# Mutating a helical minibinder against a VapC toxin

The target is a bacterial VapC family toxin from a type II toxin-antitoxin system. Every structure and outcome below is computed, and no binding has been tested in the lab.

Target sequence: MMILIDSNIIIYAASGKFPALVEWMAEQNLAVSAISVLEVLGYHKLHISEKKELENLFAQITVLYPGAEVFRLAIKLRQERRISIGDALIAATALNETIALATHNTVDFSWINGLEIIDPLKHEAH

Starting binder, 88 residues: MVEKYRNRLKELEAMQAEAKRKEDQAMYKLLAVKFFEAMLLSRYYKNHAKSPKEARELEALEKKAKELFELNVKLSEELRAKRAAEAQ

Predicted starting complex, target first:
């Protein structure tokens, strides 16, 4: 089953500090939102060698681009509670595809009805 | 630990040989992701190596995993492009 990972999961994996996260990701069929691609590759402090590696990775996994329905869902989410545009689009993508969202920032998303949330880092920090 | 990741790379290389024989783009894509993950794990354990020898061995594995990651990305993209052109 496909799982949508958020921007921070990608950053944590690439940091080289979370081997259990990387092993968990190896067990999954991963997708990423185009919003997360923008956030990660558009980050002004991203080193060029890391950018190249991530560009190559994103070319090999499913990238989900938000269509009109995802935008309608994101609009509804932003009307319900304070949520960033990026987070709203990511959550709406997971809802529209009926897939789980993997994130460490579970509080930011836990209020969203119908969204399955997985925290792949919850057992890492010891 | 070095032996574990050396063995993981050998397993993935065997799969890569099969992907090449079958011209299997989906397998190239899967392998690219798995070599990327192997690269990250080798990098982590290199940075936590208990001796300079262990660090050098893990650096070699990281470099090999990176090369194979890039190879399977290239093979995946070349096959995708070939099939797109044939569909024209």
């Amino acid at each position: 089953m496909m799982i949508l990972i958020d921007s921070n999961i990608i950053i944590y994996a690439a940091s080289g500090k979370f081997p259990a996260l990387v092993e968990w990701m190896a067990e999954q069929n991963l997708a990423v939102s185009a919003i997360s691609v923008l956030e990660v590759l558009g980050y002004h402090k991203l080193h060029i060698s890391e950018k190249k590696e991530l560009e190559n990775l994103f070319a090999q996994i499913t990238v989900l681009y938000p269509g009109a329905e995802v935008f309608r869902l994101a609009i509804k989410l932003r009307q319900e509670r304070r949520i960033s545009i990026g987070d709203a689009l990511i959550a709406a993508t997971a809802l529209n595809e009926t897939i789980a969202l993997a994130t460490h920032n579970t509080v930011d998303f836990s209020w969203i009805n119908g969204l399955e949330i997985i925290d792949p880092l919850k057992h890492e920090a010891h | 630990m070095v032996e574990k990741y050396r063995n993981r790379l050998k397993e993935l290389e065997a799969m890569q040989a099969e992907a090449k024989r079958k011209e299997d783009q989906a397998m190239y894509k899967l392998l690219a992701v798995k070599f990327f993950e192997a690269m990250l794990l080798s990098r982590y354990y290199k940075n936590h190596a208990k001796s300079p020898k262990e660090a050098r061995e893990l650096e070699a594995l990281e470099k090999k995993a990176k090369e194979l990651f890039e190879l399977n990305v290239k093979l995946s993209e070349e096959l995708r492009a070939k099939r797109a052109a044939e569909a024209q």

The binder starts with its second and third helices against a mostly helical face of the toxin. On helix 2, Glu37, Leu40, Leu41, Tyr44 and Tyr45 cover the target's stretch from Lys17 to Ala26. Binder residues Val33, Phe36 and Phe69 gather around the target's Leu57, while Arg43 and Lys66 form salt bridges with its Glu53. Helix 3 also hydrogen bonds to the target's Gln60 through Ser76 and Glu77.

A script picks the mutations, which are always in the binder. Each variant is built on and compared with the baseline, the best design up to that point.

1. p.Leu12Ile/p.His48Arg/p.Leu58Phe gives a predicted gain. None of these positions, one on each helix, holds a steady contact with the target before or after, so the contacts do not explain the result and no single mutation can take the credit. All three enter the baseline.

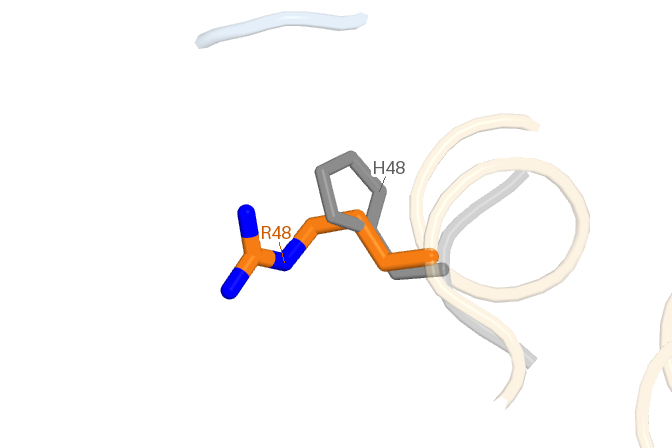
The binder's p.His48Arg, with no target residue near enough to draw; close-ups show the old side chain in gray, the new one in orange and target residues in blue. These views use one predicted model apiece and draw its polar contacts as dashes; only those that persist from model to model count as bonds in the text.

2. With p.Val73Lys, the modelled interface deteriorates sharply. Lysine lies against the target's Asn56 and Gln60 as valine did, and binder Val33 gains contact with Leu57. However, the binder loses the Lys66 salt bridge to Glu53, the Phe69 contact with Leu57 and the Ser76 hydrogen bond to Gln60. In this background, the longer, charged side chain seems to unsettle helix 3. The baseline stays.

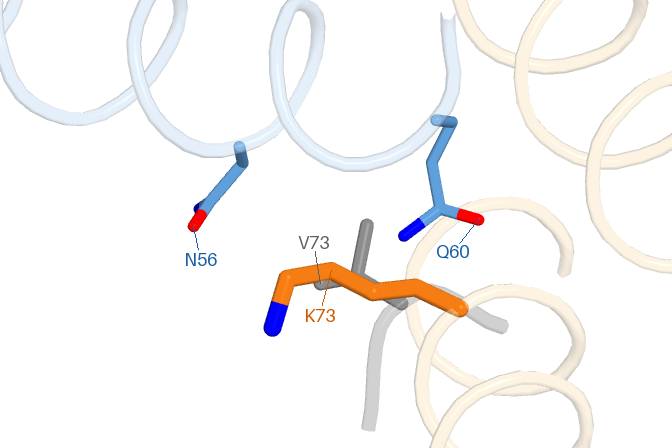
p.Val73Lys beside the target's Asn56 and Gln60.

3. p.Phe36Gly brings a large predicted loss. The phenylalanine ring on helix 2 rests on the target's Glu53 and Leu57, and glycine reaches neither. The binder's Leu40, Lys66 and Glu77 also lose their contacts with Val22, Glu53 and Gln60, respectively. Removing the ring probably leaves a hole in the hydrophobic center of the interface, and glycine also tends to weaken a helix. Phe36 is kept.

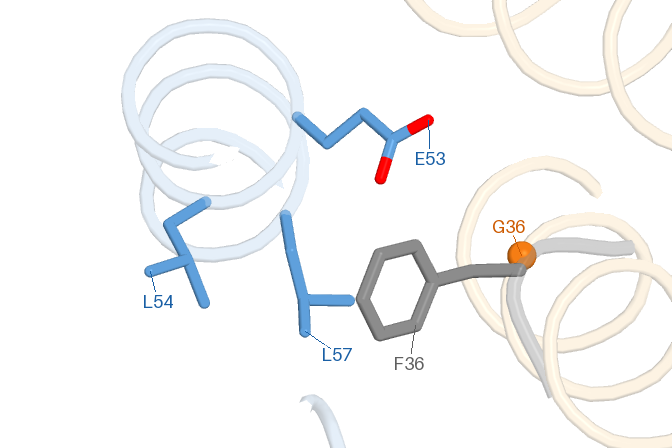
p.Phe36Gly with the target's Glu53, Leu54 and Leu57.

4. p.Glu37Ala produces a large predicted gain. Glutamate on helix 2 touched the target's Val22 and Ala26 and hydrogen bonded to the Ala26 backbone. Alanine keeps only the packing against Ala26, while binder Lys34 gains a salt bridge with the target's Glu27. A likely reading is that a small, helix-friendly methyl group suits this nonpolar spot better than a carboxylate, which is costly to bury and sits near the target's own acidic residues. Ala37 joins the baseline.

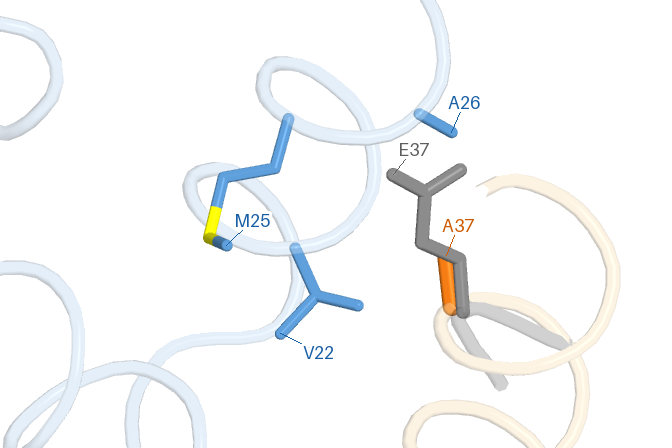
p.Glu37Ala facing the target's Val22, Met25 and Ala26.

5. p.Ala32Met/p.Lys34Ser/p.Lys66Glu causes a large predicted loss, and the binder can no longer be placed reliably on the target. In the baseline, Ala32 sits against the target's Gln60, Lys34 bonds to Glu27 and the Ala26 backbone, and Lys66 grazes Glu53. Methionine might crowd Gln60, serine is probably too short to replace lysine, and glutamate could repel Glu53. These remain guesses without a dependable structure, and the variant is dropped.

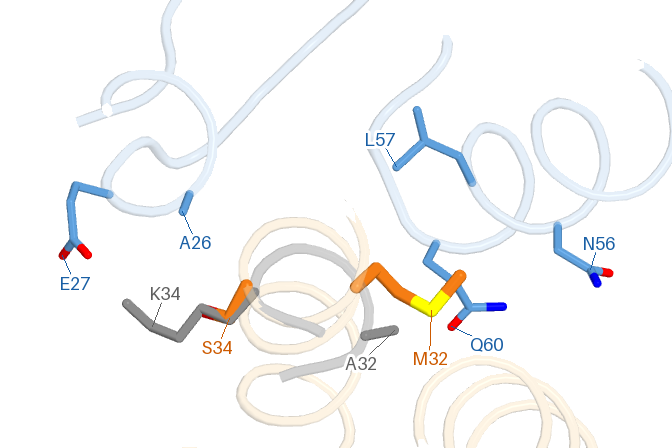
p.Ala32Met and p.Lys34Ser, laid onto the baseline's pose, near the target's Ala26, Glu27, Asn56, Leu57 and Gln60.

6. p.Leu30Arg/p.Val73Lys/p.Arg80Lys leaves the prediction about level. Binder positions 30 and 80 have no stable target contact in either form, and Lys73 again takes over valine's packing on Asn56 and Gln60. The binder's Met39 lets go of Glu53, and Glu77 of Gln60. The steep loss seen earlier with Lys73 does not recur, though both its companions and the baseline now differ. Nothing is carried forward.

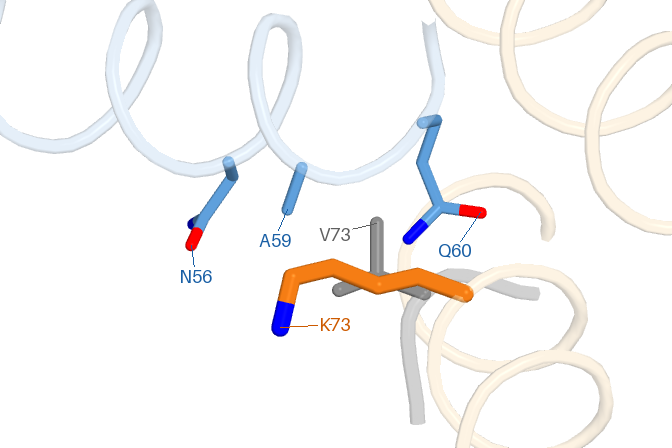
p.Val73Lys with the target's Asn56, Ala59 and Gln60.

7. p.Tyr5Arg/p.Leu41Gln/p.Arg48Gln makes little predicted difference. In the current baseline, helix 1 reaches the target's Glu23 through Tyr5 and Arg8, and binder Arg48 hydrogen bonds to the Gly16 backbone. All of those links disappear. Gln41 gives up leucine's contact with Glu23 but stays on Pro19 and Val22, adding a hydrogen bond to the Pro19 backbone, and binder Ala37 now touches Val22. The changes may offset one another, or the lost links may matter little. The baseline holds.

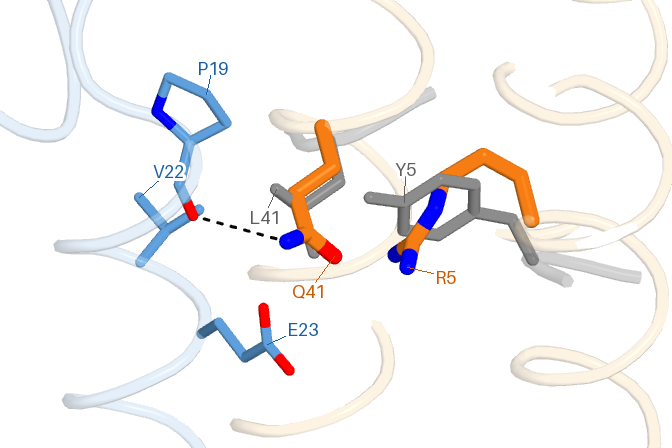
p.Leu41Gln and p.Tyr5Arg around the target's Pro19, Val22 and Glu23.

8. For p.Arg8Gln, the predicted outcome is essentially unchanged. Neutral glutamine gives up the salt bridge from helix 1 to the target's Glu23 and makes no lasting contact in its place. This single mutation suggests the bridge contributes little, as is common for charge pairs that water can reach. Arg8 remains.

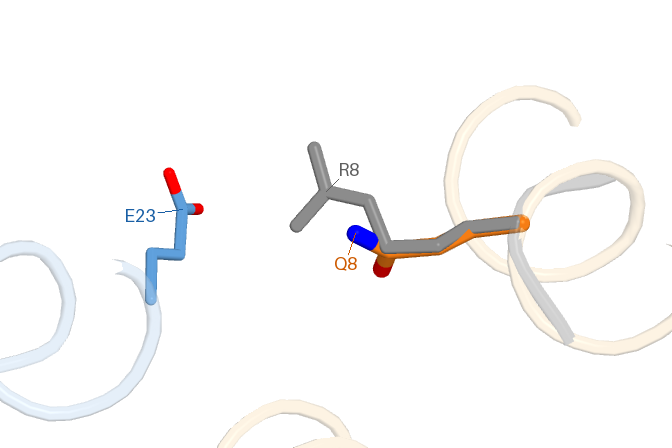
p.Arg8Gln next to the target's Glu23.

9. The modelled interface deteriorates with p.Ala37Gln. Glutamine touches the target's Val22 as well as Ala26, and binder Leu40 picks up Ala14, but Lys34 loses its bonds to both Glu27 and the Ala26 backbone. Since glutamine is uncharged, glutamate's charge was probably not the whole problem at position 37. A longer side chain may keep this part of helix 2 from settling against the target. Alanine stays.

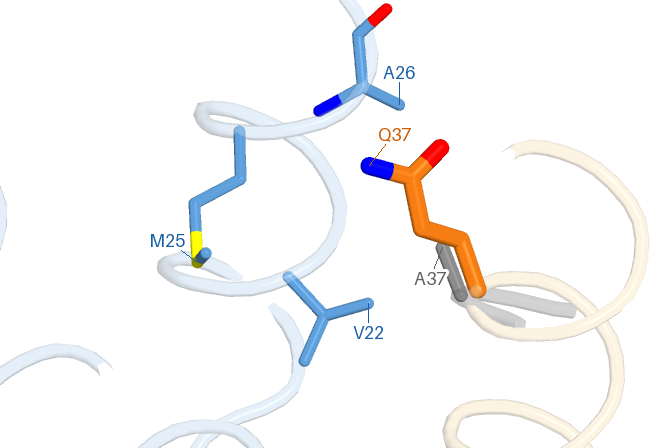
p.Ala37Gln against the target's Val22, Met25 and Ala26.

10. p.Val33Phe/p.Ala37Ser/p.Arg48Ala results in a predicted loss. Where valine only brushed the surface, Phe33 packs against the target's Met25, Ala26, Leu30 and Leu57. Ser37 still touches Ala26, but the binder loses the hydrogen bond from position 48 to Gly16 and the salt bridge from Lys34 to Glu27. The extra hydrophobic contact does not yield a better design in this combination, which is set aside.

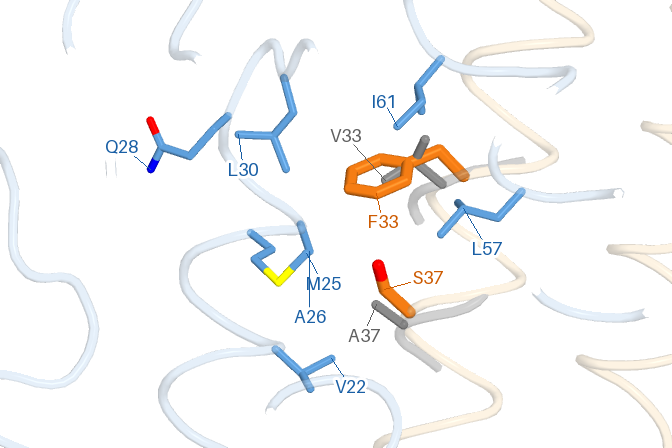
p.Val33Phe and p.Ala37Ser among target residues including Met25, Ala26, Leu30 and Leu57.

11. p.Arg43Phe/p.Arg48Tyr/p.Ser76His comes out about even in the prediction. The new aromatic residues at 43 and 48 abandon the salt bridge to the target's Glu53 and the hydrogen bond to Gly16. His76 retains serine's hydrogen bond to Gln60 and adds packing against it. The binder's Leu30, Val33 and Arg80 gain contacts with the target's Asn29, Leu30 and Ala59, respectively, while its Lys29, Met39 and Val73 lose contacts. This looks like a trade with no net benefit, and the baseline is retained.

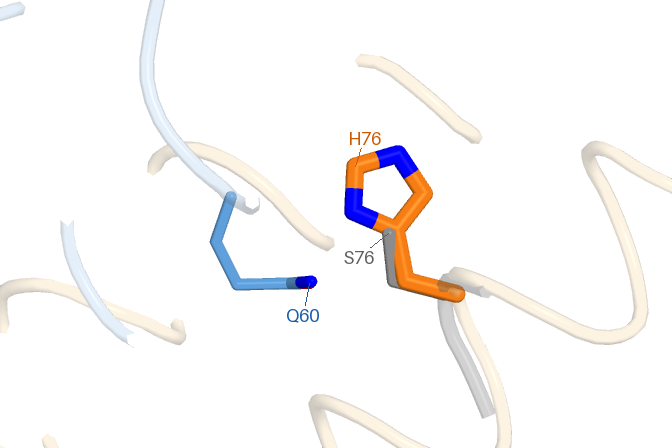
p.Ser76His beside the target's Gln60.

12. p.Lys29Ser has no clear predicted effect. Serine on helix 2 still touches the target's Gln60 and adds a hydrogen bond to it, while binder Arg80 bonds to the Ala59 backbone. New hydrogen bonds may bring little when they merely replace bonds to water. The mutation is not adopted.

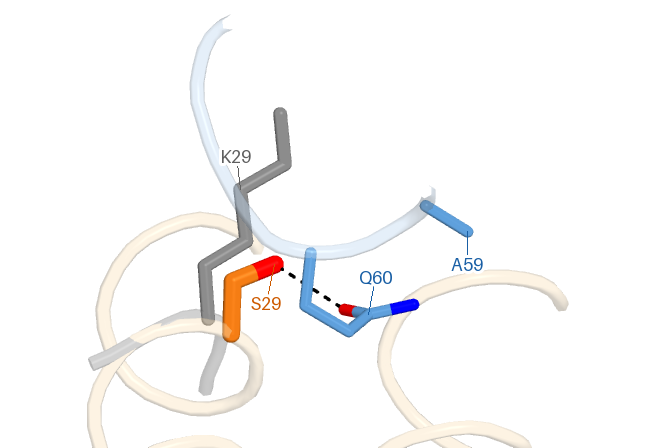
p.Lys29Ser near the target's Ala59 and Gln60.

13. p.Ala37Ser/p.Arg43His/p.Arg48Val leads to a predicted loss. Ser37 stays against the target's Ala26, while His43 and Val48 give up the arginines' links to Glu53 and Gly16. Both links were also absent from variant 11 without a net cost, and both Ser37 variants have lost ground. That casts suspicion on serine, which is more polar and less helix-friendly than alanine, although it is never tested alone. The baseline is unchanged.

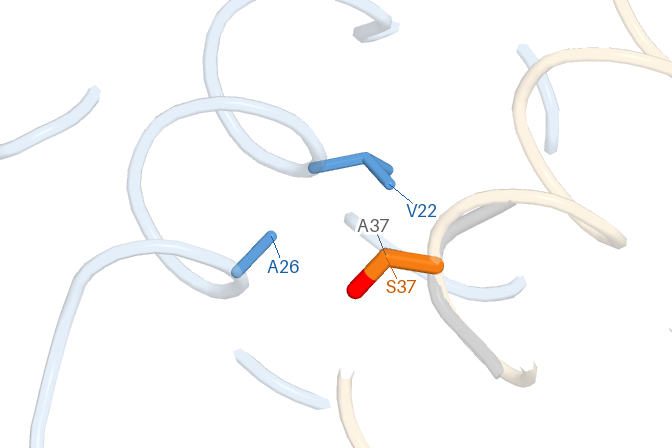
p.Ala37Ser with the target's Val22 and Ala26.

14. Under p.Val33Asp/p.Ala37His/p.Tyr44Phe, the modelled interface deteriorates markedly. Asp33 only skims the target's Leu57 and Ile61, bringing a charge to a hydrophobic patch. His37 spreads across Val22, Met25 and Ala26, and binder Lys34 loses its bonds to Ala26 and Glu27, as it did with Gln37. Phe44 keeps tyrosine's contacts with Lys17 and Pro19 and adds Gly16. The first two mutations are the likelier causes, but none is isolated and none is kept.

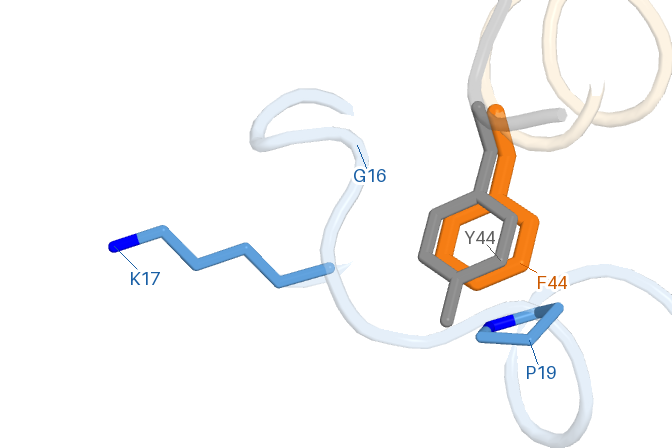
p.Tyr44Phe over the target's Gly16, Lys17 and Pro19.

15. p.Tyr44Val/p.Arg48Glu/p.Phe69His gives a large predicted loss, with no trustworthy placement of the binder. In the baseline, Tyr44 covers the target's Lys17 and Pro19, Arg48 bonds to Gly16, and Phe69 lies on Asn56 and Leu57. Shortening one aromatic residue, making another more polar and reversing a charge could weaken separate parts of the interface at once. The variant is discarded.

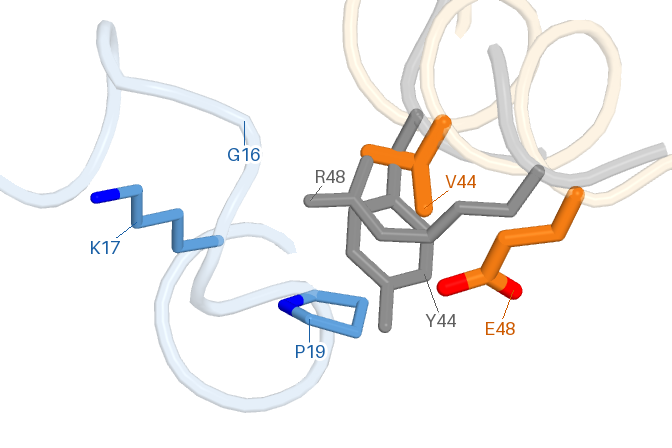
p.Tyr44Val and p.Arg48Glu near the target's Gly16, Lys17 and Pro19.

16. A predicted loss follows p.Ala37Met/p.Leu40Val/p.Glu77Arg. Met37 extends from the target's Ala26 onto Val22 and Met25, and Val40 preserves leucine's contact with Val22. Arg77 drops glutamate's hydrogen bond to Gln60, and binder Arg48 releases Gly16. The result fits the idea that bulk is unwelcome at position 37 even when hydrophobic, though the other mutations may contribute. The baseline stands.

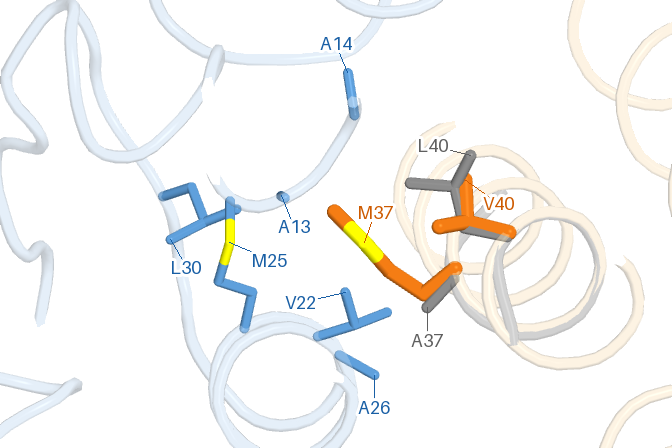
p.Ala37Met and p.Leu40Val facing target residues including Val22, Met25 and Ala26.

17. p.Val73Lys, tried alone on the current baseline, improves the modelled interface. Valine touched the target's Asn56 and Gln60, whereas lysine packs on Gln60 and forms a backbone hydrogen bond with it. Binder Lys29 moves from Gln60 to a hydrogen bond with Thr62, and the binder's Leu30 and Val33 gain contacts with Asn29 and Met25. Its Tyr44 loses Lys17, and Ser76 loses Gln60. Only Ala37 separates this design from variant 2, so the smaller residue there may permit a seating that accommodates lysine. Lys73 enters the baseline.

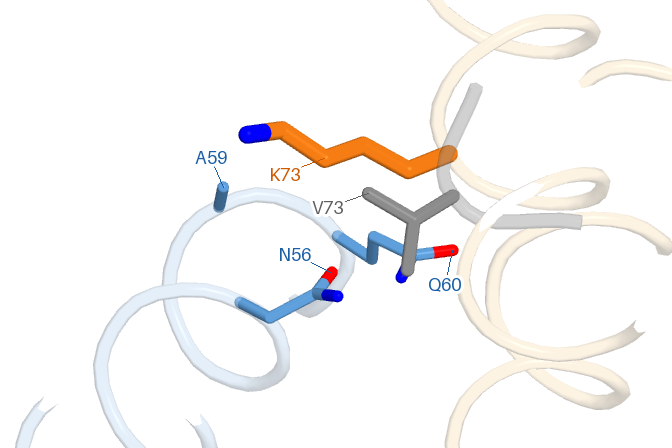
p.Val73Lys alongside the target's Asn56, Ala59 and Gln60.

18. p.Tyr44Met leaves the modelled interface about as good as before. Methionine covers the target's Gly16 and Pro19 just as tyrosine does in this baseline, which suggests that a long nonpolar side chain can stand in for the ring. With no clear gain, Tyr44 stays.

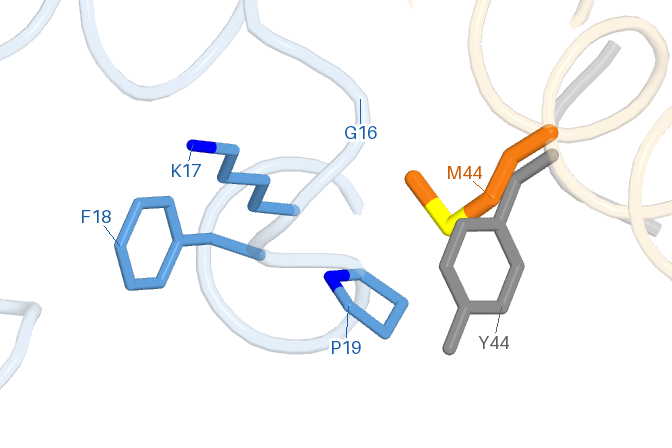
p.Tyr44Met by the target's Gly16, Lys17, Phe18 and Pro19.

The best design is variant 17, which carries p.Leu12Ile/p.Glu37Ala/p.His48Arg/p.Leu58Phe/p.Val73Lys. It is a large predicted gain over the start, and its interface is modelled with confidence.

Final binder: MVEKYRNRLKEIEAMQAEAKRKEDQAMYKLLAVKFFAAMLLSRYYKNRAKSPKEAREFEALEKKAKELFELNKKLSEELRAKRAAEAQ

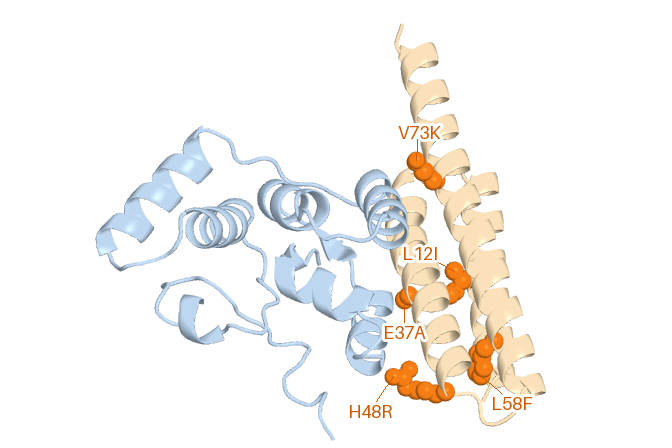
The final complex, with the target in pale blue, the binder in pale orange and side chains that differ from the start as orange spheres.

For this target, the predictions favor a hydrophobic center laid over two patches. At the target's Leu57, the binder's Phe36 has the clearest support, with Phe69 packing alongside. Along the target's Pro19 to Ala26, alanine is preferred at binder position 37, while Leu40 and Leu41 provide nonpolar cover and position 44 accepts tyrosine or methionine.

Around that center, the favored designs pair binder Lys34 with the target's Ala26 backbone and Glu27. Lysine at 73 is favored against Gln60, but only with Ala37 in place. Binder positions 8 and 29 tolerate the polar replacements tried, and the arginine links from 43 and 48 appear negotiable.

The predictions argue against glycine at 36 and longer side chains at 37. Less certainly, because they came with other mutations, they also disfavor serine at 37, a charge at 33, and weakening the aromatic residues at 44 and 69 together.